The surface this antibody Fv covers is a patch of helix, strand and loop, rich in arginine and histidine, on the very-short-patch-repair endonuclease of Mesorhizobium sp. YR577.

Target sequence: MTEGERKLWLELREFRRLYGIHVRRQAPLGPYIADFVIHERHLIIEVDGEHHFTATGHARDRKRDEWLASQGYKTLRFNTGELSDSFDGCVEEILRELGLMTGSEVTPTPNLSPQGGGGLC

Starting design: VH: EVQLVESGGGLVQPGGSLRLSCAASEFTFSEYSMSWVRQAPGKGLEWVSVIYSSGSTYYADSVKGRFTISRDNSKNTLYLQMNSLRAEDTGVYYCARGDNDRIDYWGQGTLVTVSS VL: DIQMTQSPSSLSASVGDRVTITCQASQDIDDFLNWYQQKPGKAPKLLIFDASNLHTGVPSRFSASGSGTDFTFTISSLQPEDIATYYCHQEFDEPETFGQGTRLEIK

Modelled complex:
């Protein structure tokens, strides 16, 4: 959709191959459409445009986030400036939230674990 | 090994209702998405519905408004409530487990027949 | 909705033959495509995930490749136990969709 969303999607679509994580884009969640969601991690990733800083925009964002939180989701929000100025840092924050933030650690689940960290018997 | 056992299928008249159940064992049920997939006699597979571990649900357009997927994690059981049944809903209904949305294990299915 | 078109719809081959089945998506689905085997009277079974990866315990005579819209599934040397219907399946977006299936028989 936006330039920042498109760039982030190109990175996030690789998460299935790299980490066994399926990132969905433009996902319906109740009355809202999330830019990106990882259902099994209860995580939403949003990219905000410049209208984010209006009073009306802040009220809409808070109402949306409160509703999604009531459904068990956490939202990570990035604005276009963050994505432009420190894209790798934004990706790093997402990986940290997913529990994948270790030096060179990649936990490519062999598709046997819902936790992404390894299977249990 | 992962085990999924469906039940609740049967013969019903058009407009009727059925509730399917799927008993799950040998894995941590609450951590996986669960799906229903159906197959009309002599036909291919048709995705029906999914419920994620988060509780979020999605439906095929053909069943939206008539079918309700749900889960009871305390009983390791997936449900499909089917209302306003039609002849085209006839088929074998499979319970399926999803690992990060990938359907990796299937039950043996339960037959639903909608006929006058 | 993403439409999945399989070819051929049915196929007869001899033991030892190389068998190829194709699947085409109506839009780019990257590598979010799986292949399932369904033997007569049984539930489907996962063979290949993410377009090319063999699921645990699947014999090496099965392989697959592709990305985007065009996908290929191959049995390098057909065995009698490979009689089944094979389905491709996209999980890129809901509603998830299957190809119409390819019935494979031994001559």
């Amino acid at each position: 959709m936006t330039e920042g969303e498109r760039k982030l999607w190109l990175e996030l679509r690789e998460f299935r191959r790299l980490y066994g994580i399926h990132v969905r884009r433009q996902a319906p969640l109740g009355p809202y459409i999330a830019d990106f969601v990882i259902h099994e991690r209860h995580l939403i990733i949003e990219v905000d445009g410049e209208h984010h800083f209006t009073a009306t925009g802040h009220a809409r964002d808070r109402k949306r986030d409160e509703w999604l939180a009531s459904q068990g989701y956490k939202t990570l929000r990035f604005n276009t400036g963050e994505l432009s100025d420190s894209f790798d840092g934004c990706v790093e924050e997402i990986l940290r939230e997913l529990g994948l933030m270790t030096g060179s650690e990649v936990t490519p689940t062999p598709n046997l674990s819902p936790q992404g960290g390894g299977g249990l018997c | 090994e992962v085990q999924l056992v469906e039940s609740g299928g049967g013969l019903v008249q058009p407009g009727g209702s059925l509730r399917l159940s799927c008993a799950a064992s040998e894995f941590t049920f609450s951590e996986y998405s669960m799906s229903w997939v159906r197959q009309a006699p002599g036909k291919g597979l048709e995705w029906v519905s999914v419920i994620y571990s988060s509780g979020s649900t999605y439906y095929a357009d053909s069943v939206k408004g008539r079918f309700t997927i749900s889960r009871d994690n305390s009983k390791n059981t997936l449900y499909l409530q089917m209302n306003s049944l039609r002849a085209e809903d006839t088929g074998v209904y499979y319970c399926a487990r999803g690992d990060n949305d990938r359907i990796d294990y299937w039950g043996q299915g339960t037959l639903v027949t909608v006929s006058s | 909705d993403i439409q999945m078109t399989q070819s051929p719809s049915s196929l007869s081959a001899s033991v030892g033959d190389r068998v190829t089945i194709t699947c085409q998506a109506s839009q780019d689905i990257d590598d979010f495509l799986n292949w399932y085997q369904q033997k007569p009277g049984k539930a489907p079974k996962l063979l290949i995930f993410d377009a090319s990866n063999l699921h645990t315990g699947v014999p090496s005579r099965f392989s697959a490749s592709g990305s985007g819209t065009d996908f290929t599934f191959t049995i390098s040397s057909l065995q009698p136990e490979d009689i089944a219907t094979y389905y491709c399946h996209q999980e890129f977006d809901e509603p998830e969709t299957f190809g119409q299936g390819t019935r494979l028989e031994i001559k």

H: and L: mark the binder's heavy and light chains, and unprefixed residues belong to the target. Numbering runs sequentially along each chain. All structures and outcomes are computed predictions, unconfirmed by experiment. Each variant is made from and compared with the baseline, the best design so far, and its mutations carry forward only if it improves on it.

How does H:N100D affect the bound state?

It is predicted to be greatly destabilised. This CDR-H3 asparagine hydrogen-bonds to the backbone of G20, while its own backbone bonds to R16 and E40. Aspartate yields no reliable pose, perhaps because it loses the amide donor and brings negative charge near E40.

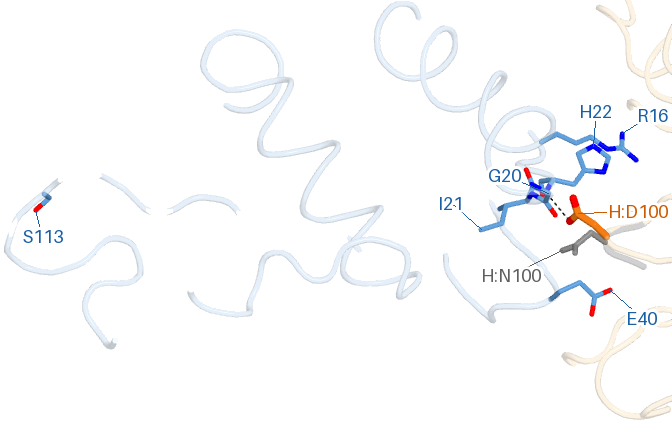
H:N100D near R16, G20 and E40, with the old side chain gray, the new one orange and target residues blue. Here and below, any dashes link polar atoms that lie close in one sampled model; the text follows the consensus of the predictions, so the two can differ.

Would L:E91D make a stronger or a weaker candidate?

Stronger, by prediction, and it becomes the baseline. The CDR-L3 residue keeps its salt bridge to R16 and backbone hydrogen bond to H22, losing one to R24. The shorter acid may fit more comfortably here.

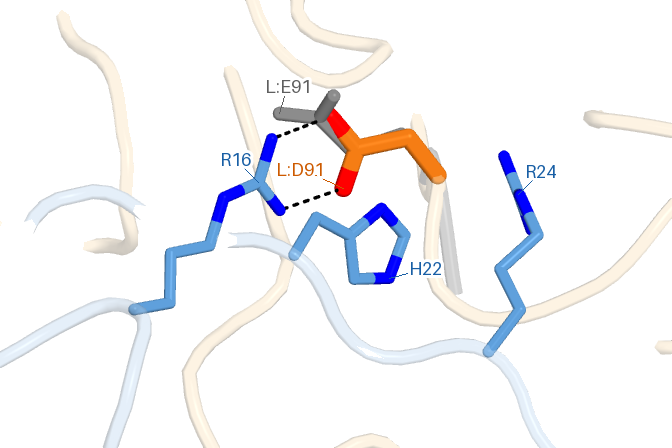
L:E91D beside R16, H22 and R24.

Up, down or flat: binding after H:S56M?

Up, as modelled, so methionine joins the baseline. This CDR-H2 position trades a hydrogen bond to Y73 for packing against L29, H39, W67 and Q71. A long, flexible side chain probably buries nonpolar surface that serine cannot reach.

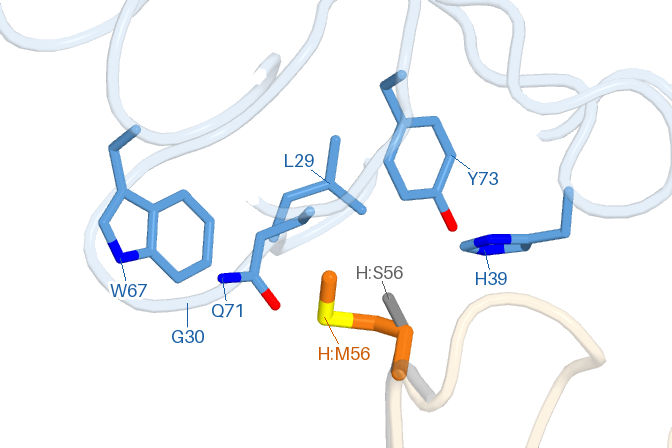
H:S56M among L29, H39, W67, Q71 and Y73.

What does H:Y52D do to the bound state?

It severely destabilises the computed complex. The CDR-H2 tyrosine hydrogen-bonds to R24 and rests against H39, whereas the variant cannot be placed with confidence. Although its charge complements R24, aspartate is probably too small to replace the ring.

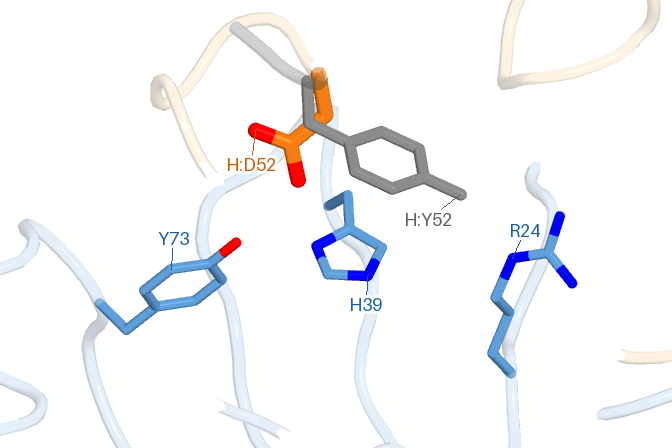
H:Y52D laid onto the earlier pose, with R24, H39 and Y73.

Is a variant combining H:M56S, H:Y58D, L:F32Y and L:E94D stronger or weaker?

Weaker, the prediction suggests. H:S56 regains its bond to Y73 but surrenders methionine's packing. H:D58 still touches P28, without tyrosine's hydrogen bond to that backbone or its contact with H39. L:Y32 exchanges H22 packing for a bond to the R13 backbone, and L:D94 retains the R24 salt bridge. Undoing the methionine probably contributes, though no mutation is isolated here.

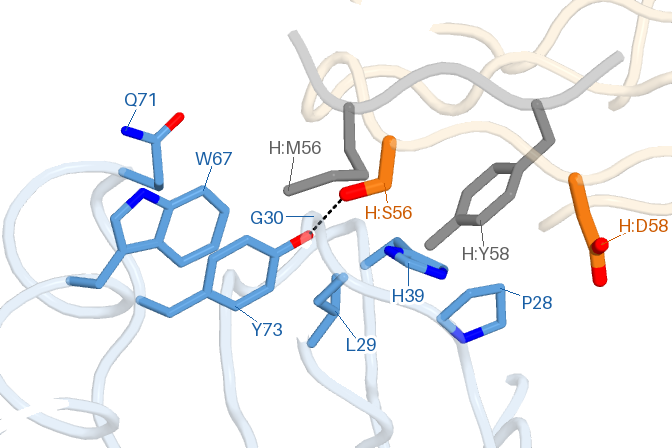
H:M56S and H:Y58D near P28, L29, H39 and Y73.

Does binding rise, fall or hold after L:D91S?

Predicted binding falls. Serine loses the R16 salt bridge and only grazes H22. H:D101 and L:D31 now pair with R16, but apparently cannot substitute for an acid at this position.

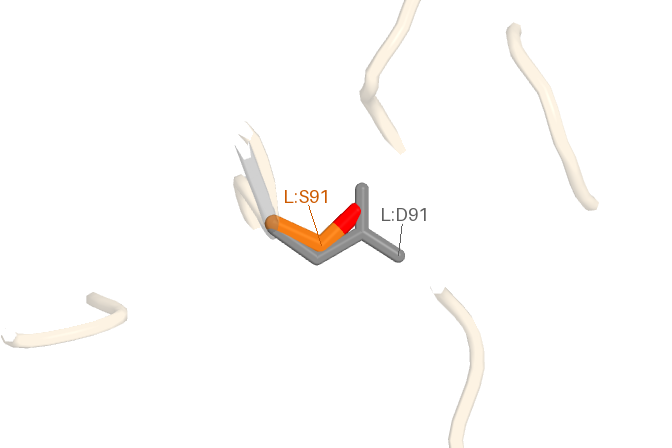
L:D91S, with the old binder laid onto the new pose.

How does the bound state respond to L:F32I?

It is modelled as far less stable. Isoleucine in CDR-L1 touches R16 and H22 as phenylalanine does, so those contacts alone do not explain the drop. A flat ring may suit these planar side chains better. Elsewhere, H:N100 loses its bonds to R16 and G20.

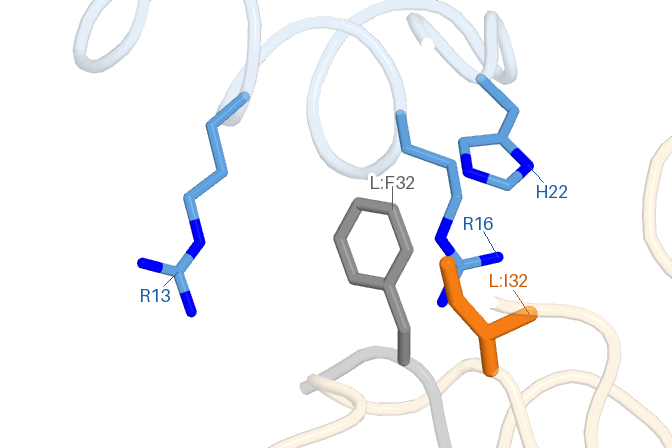
L:F32I beside R13, R16 and H22.

Would H:R102W bind more strongly or more weakly?

More weakly, by prediction. Tryptophan in CDR-H3 replaces a like-charge encounter with R16 by packing against it, which looks helpful. H:N100 loses contact with E40, so the bulk may disturb the loop, but the cause is unclear.

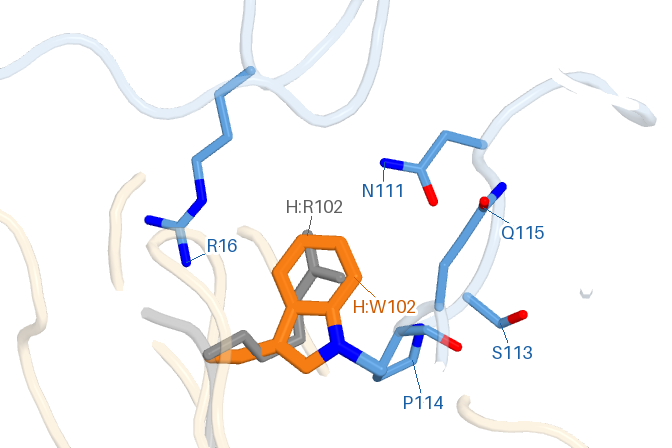
H:R102W near R16, S113 and P114, with the old binder laid onto the new pose.

Up, down or flat: binding after H:N100L?

Far down, as computed. Leucine still lies against G20, but asparagine's hydrogen bonds vanish, and neighbouring H:D101 loses its H22 bond and R24 salt bridge. With aspartate also faring badly, a neutral amide seems to help organise this loop.

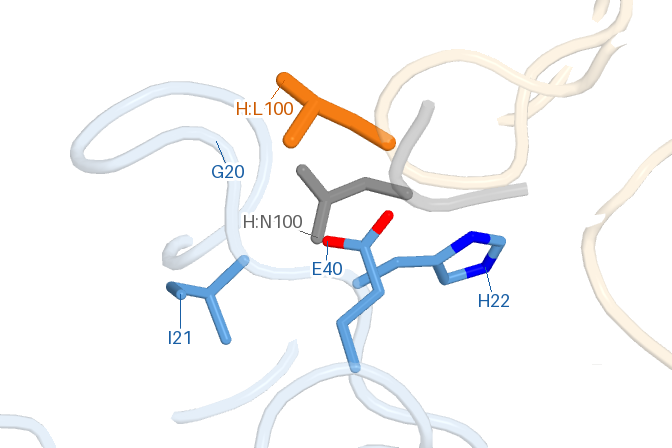
H:N100L near G20, H22 and E40.

What is the impact of H:S54W on the bound state?

The predicted complex is destabilised. Tryptophan in CDR-H2 hydrogen-bonds to H42 but gives up serine's bond and packing with Y73. The bonds from H:Y52 to R24 and H:S53 to H42 also disappear, suggesting that the large ring displaces its neighbours.

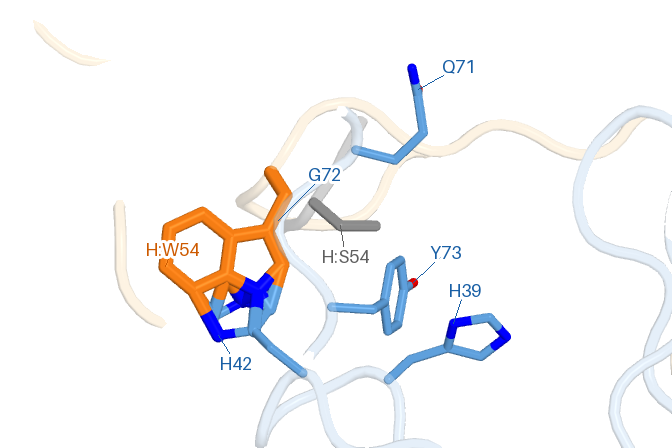
H:S54W beside H39, H42 and Y73.

Do H:Y52P, H:S53R, L:D30N and L:D91E together make a stronger or a weaker candidate?

A much weaker one, as modelled, with a different pose. H:P52 loses tyrosine's hold on R24 and H39, and H:R53 loses the H42 bond without finding a lasting partner. L:N30 touches L10 instead of pairing with R13, while L:E91 leaves R16 and H22 for a backbone bond to R13. No single mutation can be blamed.

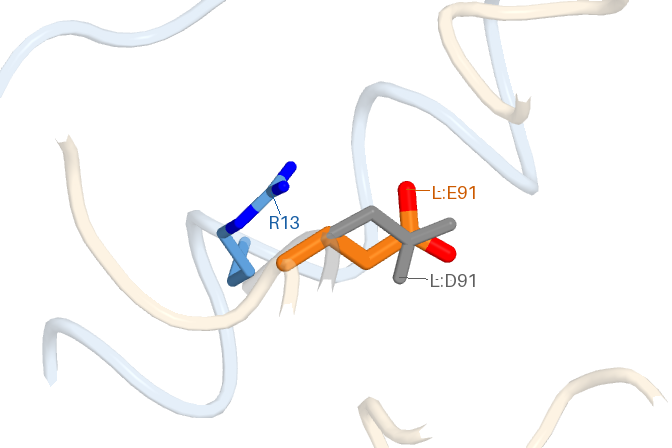
L:D91E near R13, with the old binder laid onto the new pose.

Which way does binding move after H:R102D?

Sharply down, in the prediction. Aspartate turns the like-charge encounter with R16 into a salt bridge, so the contacts do not explain the result. Possibly another acid is excessive beside H:D99 and H:D101.

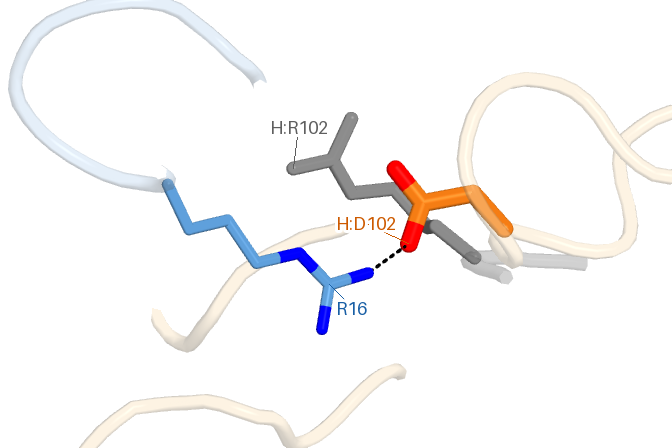
H:R102D beside R16.

How does L:D91H affect the bound state?

It is predicted to be strongly destabilised. Histidine hydrogen-bonds to R16, but the salt bridge and the backbone bond to H22 are gone. A bulkier, mostly neutral ring seems a poor substitute for a compact acid facing arginine.

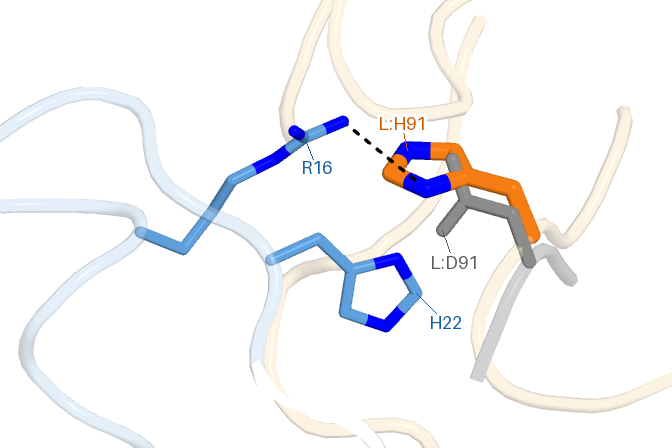
L:D91H beside R16 and H22.

Would H:Y52R be a stronger or a weaker candidate?

Weaker, as computed. Arginine preserves packing against H39 but puts positive charge beside R24, where tyrosine offers a hydrogen bond. L:E94 also loses its salt bridge to R24, consistent with repulsion disturbing that residue.

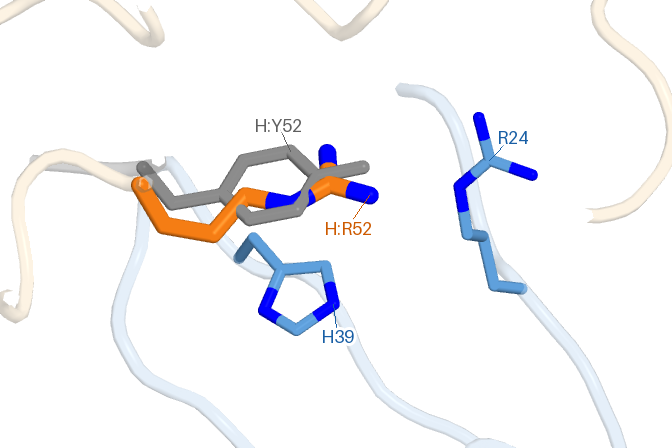
H:Y52R beside R24 and H39.

Up, down or flat: binding after H:S53Q, H:N100Q, H:R102Y and L:D50L?

Up, by prediction, and all four are kept. The pose shifts, and H:Q53 trades the H42 bond for contact with E40. H:Q100 lacks asparagine's hydrogen bonds but nestles against G20 and L112. H:Y102 replaces the like-charge encounter with a hydrogen bond to R16, touching both R16 and L112. In CDR-L2, L:L50 exchanges an R16 salt bridge for packing along R16 and R17. Broader packing may outweigh the lost polar bonds, but the credit belongs to the combination.

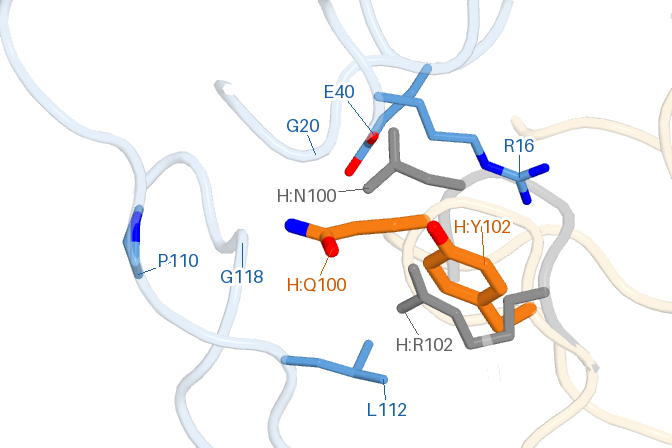
H:N100Q and H:R102Y near R16, G20 and L112, with the old binder laid onto the new pose.

Which design comes out best overall?

The one carrying L:E91D, H:S56M, H:S53Q, H:N100Q, H:R102Y and L:D50L. It has a confidently modelled interface and is predicted to bind far better than the start.

Final design: VH: EVQLVESGGGLVQPGGSLRLSCAASEFTFSEYSMSWVRQAPGKGLEWVSVIYQSGMTYYADSVKGRFTISRDNSKNTLYLQMNSLRAEDTGVYYCARGDQDYIDYWGQGTLVTVSS VL: DIQMTQSPSSLSASVGDRVTITCQASQDIDDFLNWYQQKPGKAPKLLIFLASNLHTGVPSRFSASGSGTDFTFTISSLQPEDIATYYCHQDFDEPETFGQGTRLEIK

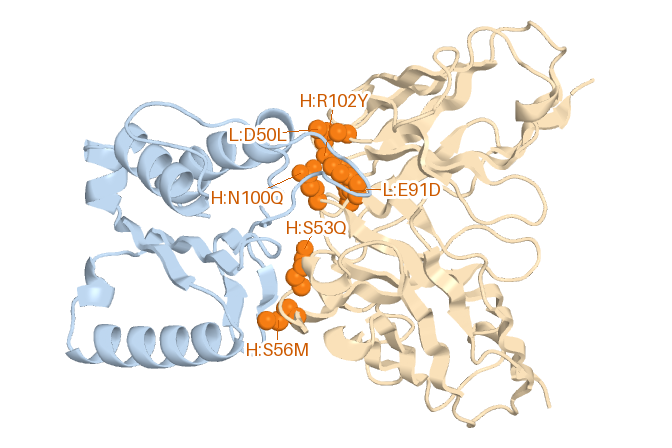
The final complex, with the target pale blue, the binder pale orange and side chains that differ from the start as orange spheres.

What does this target want from a binder?

The predictions favor well-placed acids facing its arginines, flanked by aromatic rings. Around R16 and H22, they prefer the short acid L:D91 and the ring of L:F32. R24 is held by H:D101, L:E94 and H:Y52, whose ring also covers H39. Near Y73, they favor small, polar H:S54 and flexible, nonpolar H:M56, with H:Y58 against P28. Position H:100 appears to suit a neutral amide, though H:Q100 and H:Y102, which reach L112, are supported only together with H:Q53 and L:L50.

They disfavor charge at H:52, aspartate or leucine at H:100, isoleucine at L:32, removing the acid at L:91, and tryptophan at H:54 or H:102. Nor is adding an acid enough on this basic surface: H:R102D gains a salt bridge yet is predicted to bind far worse.